# Shaping a nanobody against MoaE

The starting design is a 117-residue nanobody that settles into no reliable position on its target, the molybdenum cofactor biosynthesis protein MoaE from Chloroflexota. All structures here are computed rather than measured, and each change in binding reflects how a structure prediction model rates that variant's interface.

Target: MEIVIQLTEQPLQREQLVAAVAHSSLGGIVIFEGVVRDNARGKQVRYLEYDVYKEMAEEQIRAIVITAGEKWGVERVAVAHRTGRLEIGEASVIIVVGTPHRAEAFEACRYIIDTLKATVPIWKKEVATNGEEWVEG

Starting nanobody: QVQLVESGGGLVQAGDSLRLSCAASGRTDRISAMGWFRQAPGKERERVASIVLETGSTDYADSVKGRFTISRDNAKRTLYLQMNTLKPEDTAVYYCAAHLGDSGMYWGQGTQVTVSS

Modelled complex:
């Protein structure tokens, strides 16, 4: 399995991530892109900041991807997540899954994003028009 | 939903140790990670240490590595921060935090730690 994991303060580069997954043996490529919205929980959001320890998060994301490979026979995956500050409309996360046929790509991509969101501790601060706030439920 | 209550702060001298506790209550079954943050006067709140509940994996800010240890007692739903070899620059309000994935994060009210030289 070919795995690319990127945690970066730089804007995510969809074309690079897709190129890392593309292969002549794969007929299905699924891309998920999570994008910063201008509102959250009734507040007007100006920007987000993400805080994560890259080594720990990379290990957890790799484990998630390996499990997806075991479940759906996925051969090529890229997972990229922004760290630091990002603006409205920027991608916070991009996941690219390549498989021979589309069904496994959709299932694996869904599993990866849902599990990442549920288990990987990426600490988010939303900065709203009325001040800073670390995200609270 | 989730309530976090810190304790164990106080005034100590440089070189001393303190142990902070954070009791978690409410709907704690969805917590994926917990952590300690701190905020010194005039500074932004920063992450000090965190622990992933499922795996036990930990991380630490560079400024506290080797001096601080995060741990938890699953039976009592309590998070700890053992702070050894305290320095004046460790002076801050320390906050317990719980990460619930997309459901957000919860914070305690904080406990003051003051380290005199």
């Amino acid at each position: 399995m070919e795995i690319v994991i990127q945690l970066t303060e730089q804007p995510l580069q969809r074309e690079q991530l897709v190129a890392a997954v593309a292969h002549s043996s794969l007929g299905g490529i699924v891309i998920f892109e999570g994008v910063v919205r201008d509102n959250a929980r009734g507040k007007q959001v100006r920007y987000l900041e993400y805080d994560v320890y890259k080594e720990m998060a990379e290990e957890q994301i790799r484990a998630i991807v390996i499990t997806a490979g075991e479940k759906w026979g996925v051969e090529r995956v890229a997972v990229a997540h922004r760290t630091g500050r990002l603006e409205i409309g920027e991608a916070s996360v991009i996941i690219v899954v390549g498989t021979p046929h589309r069904a496994e790509a959709f299932e694996a991509c869904r599993y990866i994003i849902d599990t990442l969101k549920a288990t990987v501790p990426i600490w988010k601060k939303e900065v709203a028009t009325n001040g800073e706030e670390w995200v609270e439920g | 939903q989730v309530q976090l209550v810190e304790s164990g702060g106080g005034l100590v001298q440089a070189g001393d140790s303190l142990r902070l506790s954070c009791a978690a209550s409410g709907r704690t079954d969805r917590i994926s990670a917990m952590g300690w943050f701190r905020q010194a006067p005039g500074k932004e709140r920063e992450r000090v240490a965190s622990i992933v509940l499922e795996t036990g994996s930990t991380d630490y800010a560079d400024s506290v590595k080797g001096r601080f240890t995060i741990s938890r007692d699953n039976a009592k739903r309590t998070l700890y921060l053992q702070m050894n070899t305290l320095k004046p620059e460790d002076t801050a309000v320390y906050y317990c935090a719980a990460h619930l994935g997309d459901s957000g994060m919860y914070w305690g009210q904080g406990t003051q730690v003051t380290v005199s030289s």

Residues are numbered sequentially along each chain, not by an antibody scheme. Every swap is made in the nanobody. Each candidate is built from and compared with the parent sequence, the best design so far.

## Candidate 1

What happens with Asp59Leu + Tyr106Phe, in CDR2 and CDR3?

Prediction: The candidate ranks lower. Both swaps remove polar groups, but neither design has a dependable pose, so contacts cannot explain the drop.

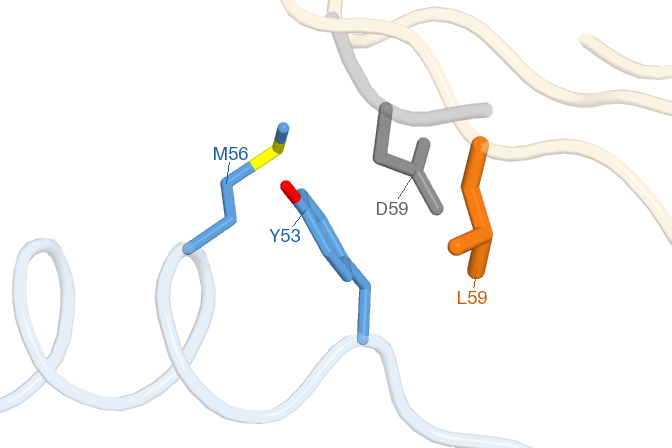
Asp59Leu with target Tyr53 and Met56, showing the old side chain in gray, the new one in orange and target residues in blue. These views use one predicted model apiece and draw its polar contacts as dashes; a bond that most other predictions lack is treated as absent in the text.

## Candidate 2

How does Ala97Leu + Asp102His, both in CDR3, fare?

Prediction: It underperforms in silico. One swap adds bulk and the other removes a negative charge, and the nanobody's placement stays uncertain.

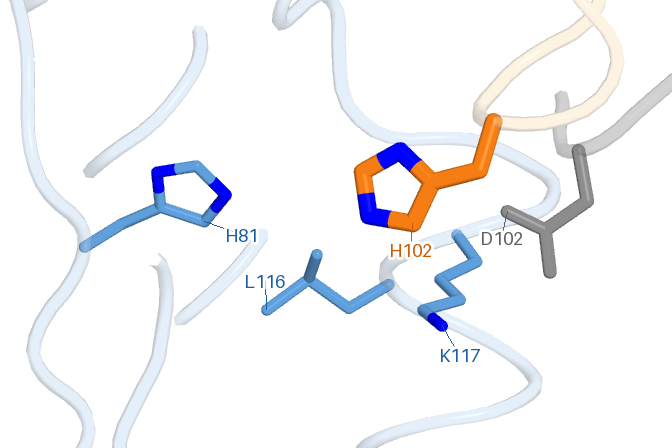
Asp102His with target His81, Leu116 and Lys117.

## Candidate 3

What does Asp59Leu + Tyr106His do?

Prediction: The pair is predicted to destabilize the complex. With a smaller, polar ring at 106 accompanying the leucine, there is still no settled interface to interpret.

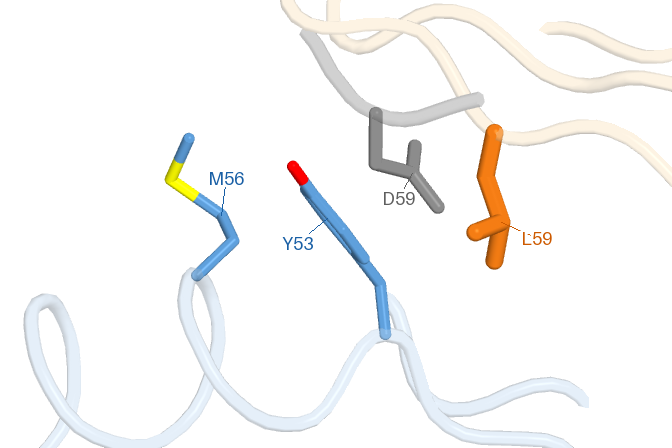
Asp59Leu with target Tyr53 and Met56.

## Candidate 4

Where does Ser32Gly + Asp59Thr, in CDR1 and CDR2, rank?

Prediction: It ranks below the parent sequence. Glycine adds flexibility and threonine removes a charge, but without a defined pose the cause is unclear.

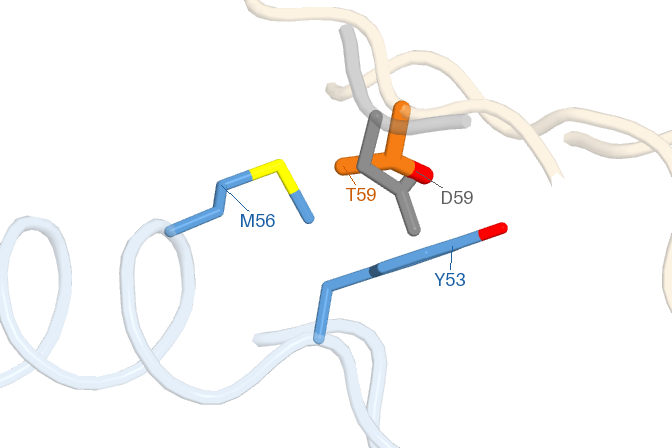
Asp59Thr with target Tyr53 and Met56.

## Candidate 5

How does Ala33Trp + Tyr106Thr, in CDR1 and CDR3, compare?

Prediction: This candidate underperforms in silico. Adding an aromatic ring to one loop and removing one from another leaves the binding position unresolved, and the starting design remains the parent sequence.

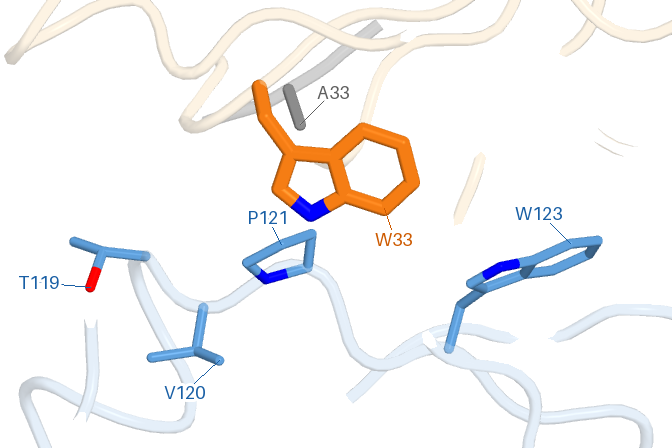
Ala33Trp with target Thr119, Val120, Pro121 and Trp123.

## Candidate 6

What follows from Gly104Ile + Tyr106Arg in CDR3?

Prediction: The pair is predicted to stabilize the complex, and both swaps carry forward. A defined pose emerges, with Ile104 resting against the target's terminal Gly137 and Arg106 hydrogen-bonding to that residue's backbone. Replacing glycine may stiffen the loop as well as add contact surface, though neither swap is tested alone.

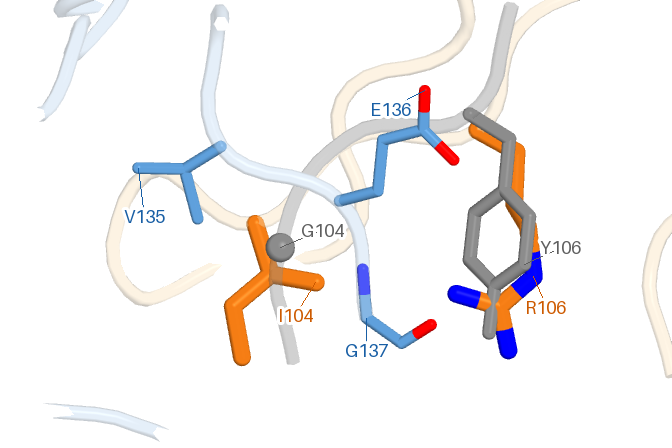
Gly104Ile + Tyr106Arg with target Val135, Glu136 and Gly137.

## Candidate 7

What is the effect of Gly35Ile + Ser50His, in CDR1 and CDR2?

Prediction: The candidate ranks far lower. In the parent sequence, both small residues graze target Trp123, and Ser50 also brushes target Met56. The pose becomes unreliable after the swaps, possibly because larger side chains crowd the space around that tryptophan.

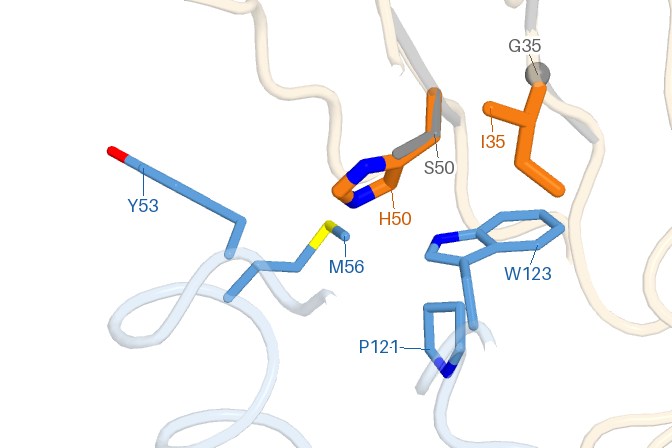
Gly35Ile + Ser50His, overlaid on the parent sequence's pose, with target Tyr53, Met56, Pro121 and Trp123.

## Candidate 8

How does Met105Gln in CDR3 perform?

Prediction: It outperforms in silico by a wide margin and joins the parent sequence. Methionine lies against target Trp123 and Trp134, while its backbone bonds to target Val135 and Gly137. Glutamine keeps the Trp123 contact and the Gly137 bond, trades Trp134 for packing against Val135, and hydrogen-bonds to the backbones of target Lys124 and Val135. Nanobody Trp107 also gains a bond to the Val135 backbone.

The likely advantage is glutamine's amide, which can donate and accept hydrogen bonds and so bridge two stretches of target backbone.

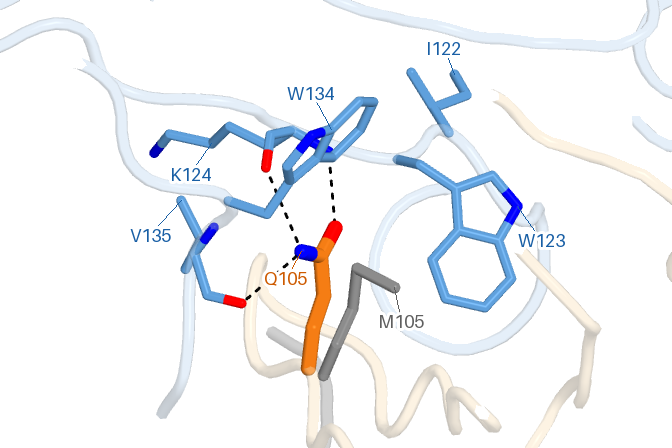
Met105Gln with target Ile122, Trp123, Lys124, Trp134 and Val135.

## Candidate 9

What does Ala33Val + Asp59Leu do to the interface?

Prediction: The pair is predicted to destabilize the complex greatly. Before the swaps, Ala33 touches target Pro121, and Asp59 sits against target Tyr53 and Met56. Branched hydrophobic residues might seem suited to these neighbors, yet no dependable pose survives. Either swap could be responsible.

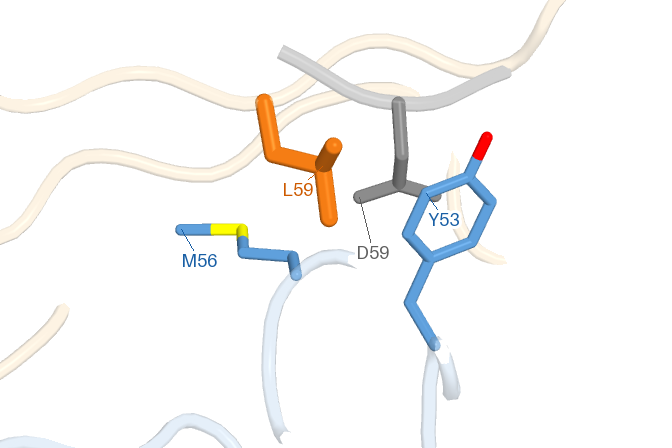
Asp59Leu with target Tyr53 and Met56.

## Candidate 10

Where does Ser32Asp + Gly35Arg, both in CDR1, rank?

Prediction: It ranks far below the parent sequence. Ser32 hydrogen-bonds to the backbone of target Ala118 and touches target Thr119, while Gly35 has no consistent partner. The candidate loses its defined placement. Aspartate may be unable to replace serine as a hydrogen-bond donor, and arginine may not fit where glycine does.

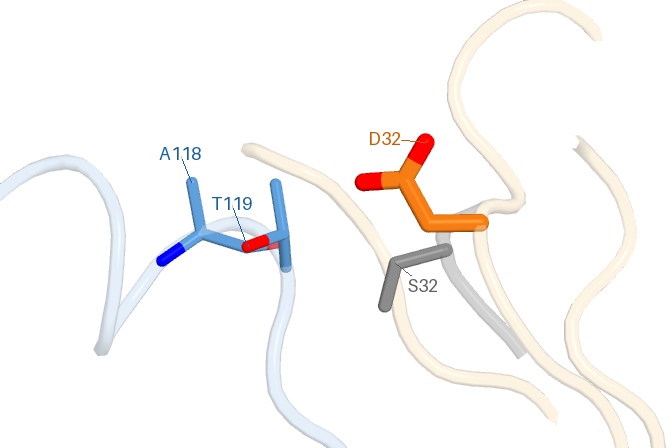
Ser32Asp, overlaid on the parent sequence's pose, with target Ala118 and Thr119.

## Candidate 11

How does His99Lys in CDR3 fare?

Prediction: It underperforms badly in silico. Histidine nestles against target Pro121 and Trp123. Lysine keeps both contacts, reaches target Val120 and bonds to the backbone of target Lys117. Elsewhere, however, nanobody Ala33 leaves Pro121, and Asp102 and Arg106 lose their bonds to target Lys117 and Gly137, respectively. A long, charged chain appears to unsettle its neighbors where a compact ring fits.

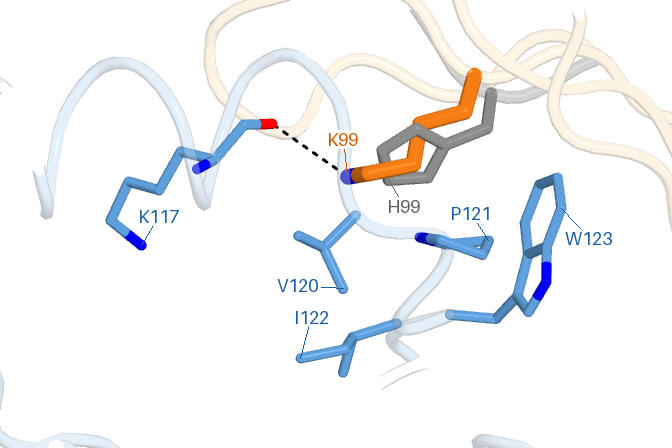
His99Lys with target Lys117, Val120, Pro121, Ile122 and Trp123.

## Candidate 12

What happens with Asp59Met + Gln105Asp?

Prediction: A large destabilization of the complex is predicted. The parent sequence's contacts at both positions give way to an uncertain pose. Aspartate is shorter than glutamine and lacks its hydrogen-bond donor, so it plausibly cannot bridge target Lys124 and Val135, but Asp59Met may also contribute.

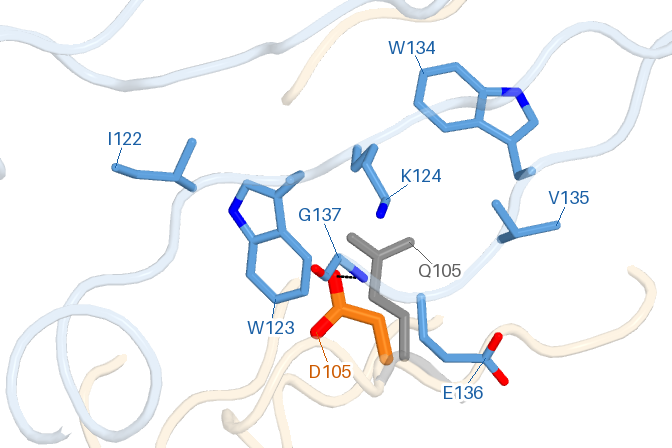
Gln105Asp with target Ile122, Trp123, Lys124, Trp134, Val135, Glu136 and Gly137.

## Candidate 13

How does Asp59Tyr compare on its own?

Prediction: It ranks lower. Tyrosine keeps aspartate's contact with target Tyr53 but loses target Met56. Nanobody Arg47 gains contact with target Trp123, while Arg106 loses its bond to target Gly137. The larger ring may shift how the nanobody sits.

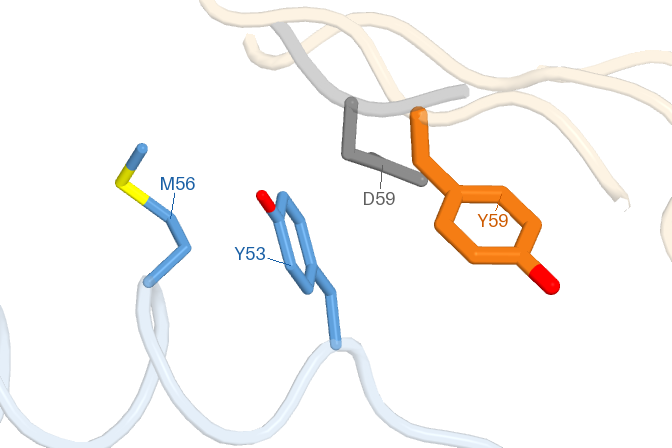
Asp59Tyr with target Tyr53 and Met56.

## Candidate 14

What follows from Ser103Asp + Arg106Tyr in CDR3?

Prediction: The candidate outperforms in silico and becomes the parent sequence. Serine only rests against target Lys124, whereas aspartate keeps that contact and forms salt bridges with target Lys117 and Lys124. The restored Tyr106 touches target Gly137 without arginine's hydrogen bond. Charge pairing is a plausible source of the gain, although the two swaps are not separated.

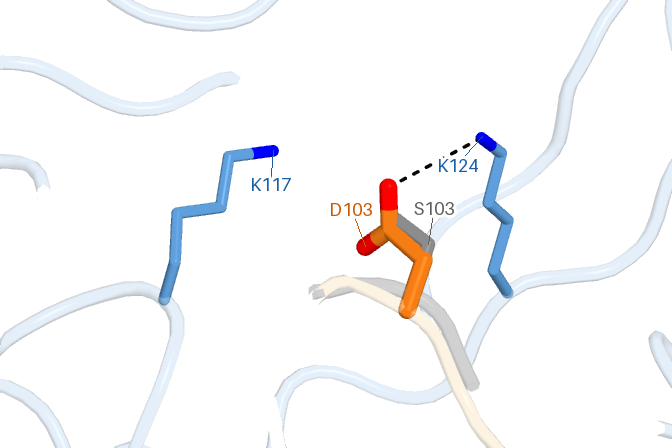
Ser103Asp with target Lys117 and Lys124.

## Candidate 15

What is the effect of Ala33Ile + Asp59Tyr?

Prediction: The candidate ranks much lower. Ile33 adds target Thr119 to alanine's Pro121 contact. Tyr59 keeps target Tyr53 and Met56, reaches Pro121 and hydrogen-bonds to target Gln60. Nanobody His99 also gains a bond to the backbone of target Ile122, and Trp107 meets target Trp123.

Meanwhile, nanobody Ser32 loses Thr119, and nanobody Val52 and Ser57 both lose Met56. The added bulk seems to win contacts by displacing neighbors that already fit.

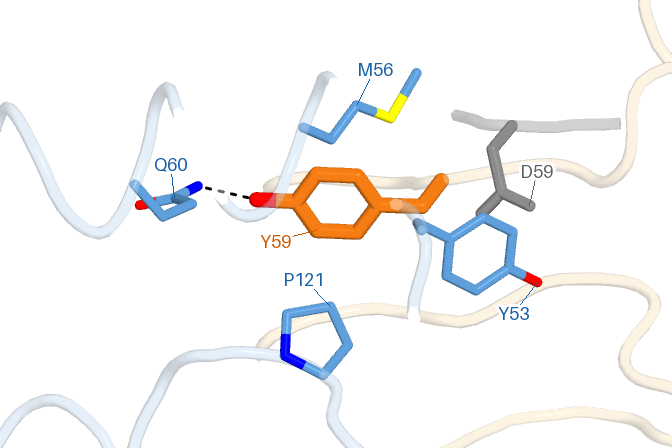
Asp59Tyr with target Tyr53, Met56, Gln60 and Pro121.

## Candidate 16

How does Asp59Tyr alone perform in the present parent sequence?

Prediction: It is predicted to destabilize the complex. Tyrosine retains target Tyr53 and Met56 and adds a hydrogen bond to target Glu59, but nanobody Ser57 loses Met56. Every Tyr59 candidate gives up some CDR2 contact with that methionine, suggesting that the ring disturbs the local fit.

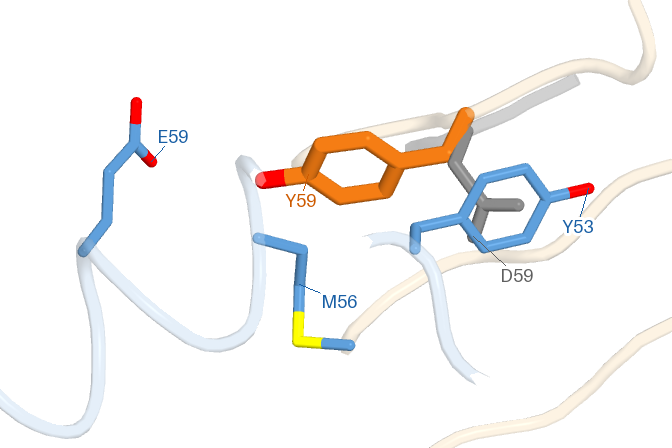
Asp59Tyr with target Tyr53, Met56 and Glu59.

## Candidate 17

Where does His99Lys rank in this background?

Prediction: It ranks far lower. Lysine keeps histidine's contacts with target Pro121 and Trp123 and adds target Ile122. However, nanobody Ser32, Ala33 and Arg47 lose their respective links to target Thr119, Pro121 and the Val52 backbone. Both lysine candidates separate Ala33 from Pro121, which suggests that histidine helps keep CDR1 seated.

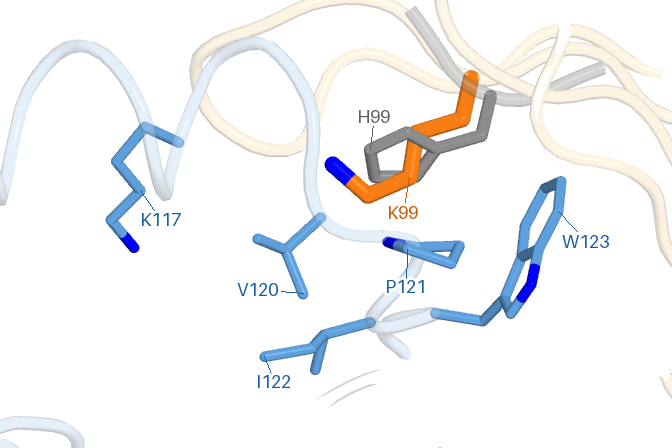
His99Lys with target Lys117, Val120, Pro121, Ile122 and Trp123.

## What this target wants from a binder

The best design is candidate 14, which differs from the start by Ser103Asp + Gly104Ile + Met105Gln. It ranks far higher than the starting design, with moderate confidence in its predicted interface.

Final nanobody: QVQLVESGGGLVQAGDSLRLSCAASGRTDRISAMGWFRQAPGKERERVASIVLETGSTDYADSVKGRFTISRDNAKRTLYLQMNTLKPEDTAVYYCAAHLGDDIQYWGQGTQVTVSS

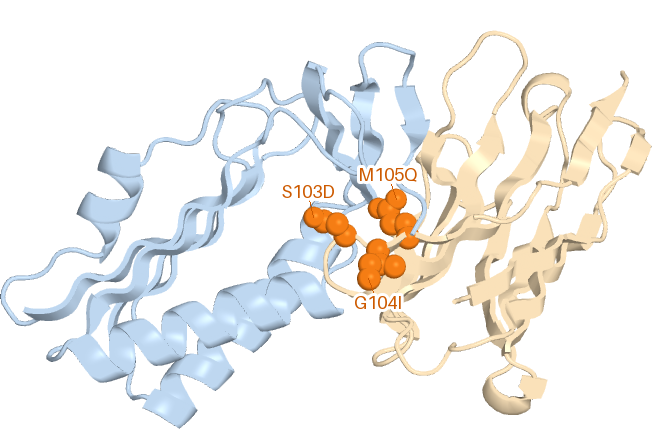
The whole final complex, with the target in pale blue, the nanobody in pale orange and side chains that differ from the start as orange spheres.

The predictions favor a CDR3 that engages the target's backbone and lysines. The clearest single gain is the neutral amide of Gln105, which bonds to target Lys124 and Val135. Beside it, acidic Asp103 pairs with target Lys117 and Lys124, and hydrophobic Ile104 meets target Gly137, although each arrives with a second swap. Position 106 accommodates either tyrosine or arginine.

The compact ring of His99 covers target Pro121 and Trp123. In the nanobody framework, aromatic Phe37 and Trp107 lie against target Trp134, while Glu44 and Arg47 form salt bridges with target Lys125 and Asp51, respectively. These framework positions are untested.

Elsewhere, the predictions favor keeping the small Ser32, Ala33, Gly35, Ser50 and Ala97, on evidence from paired swaps only, and keeping Asp59 beside target Tyr53 and Met56. They argue against lysine at 99, tyrosine at 59 and, less directly, aspartate at 105. A larger side chain's new contacts are worth weighing against those its neighbors lose.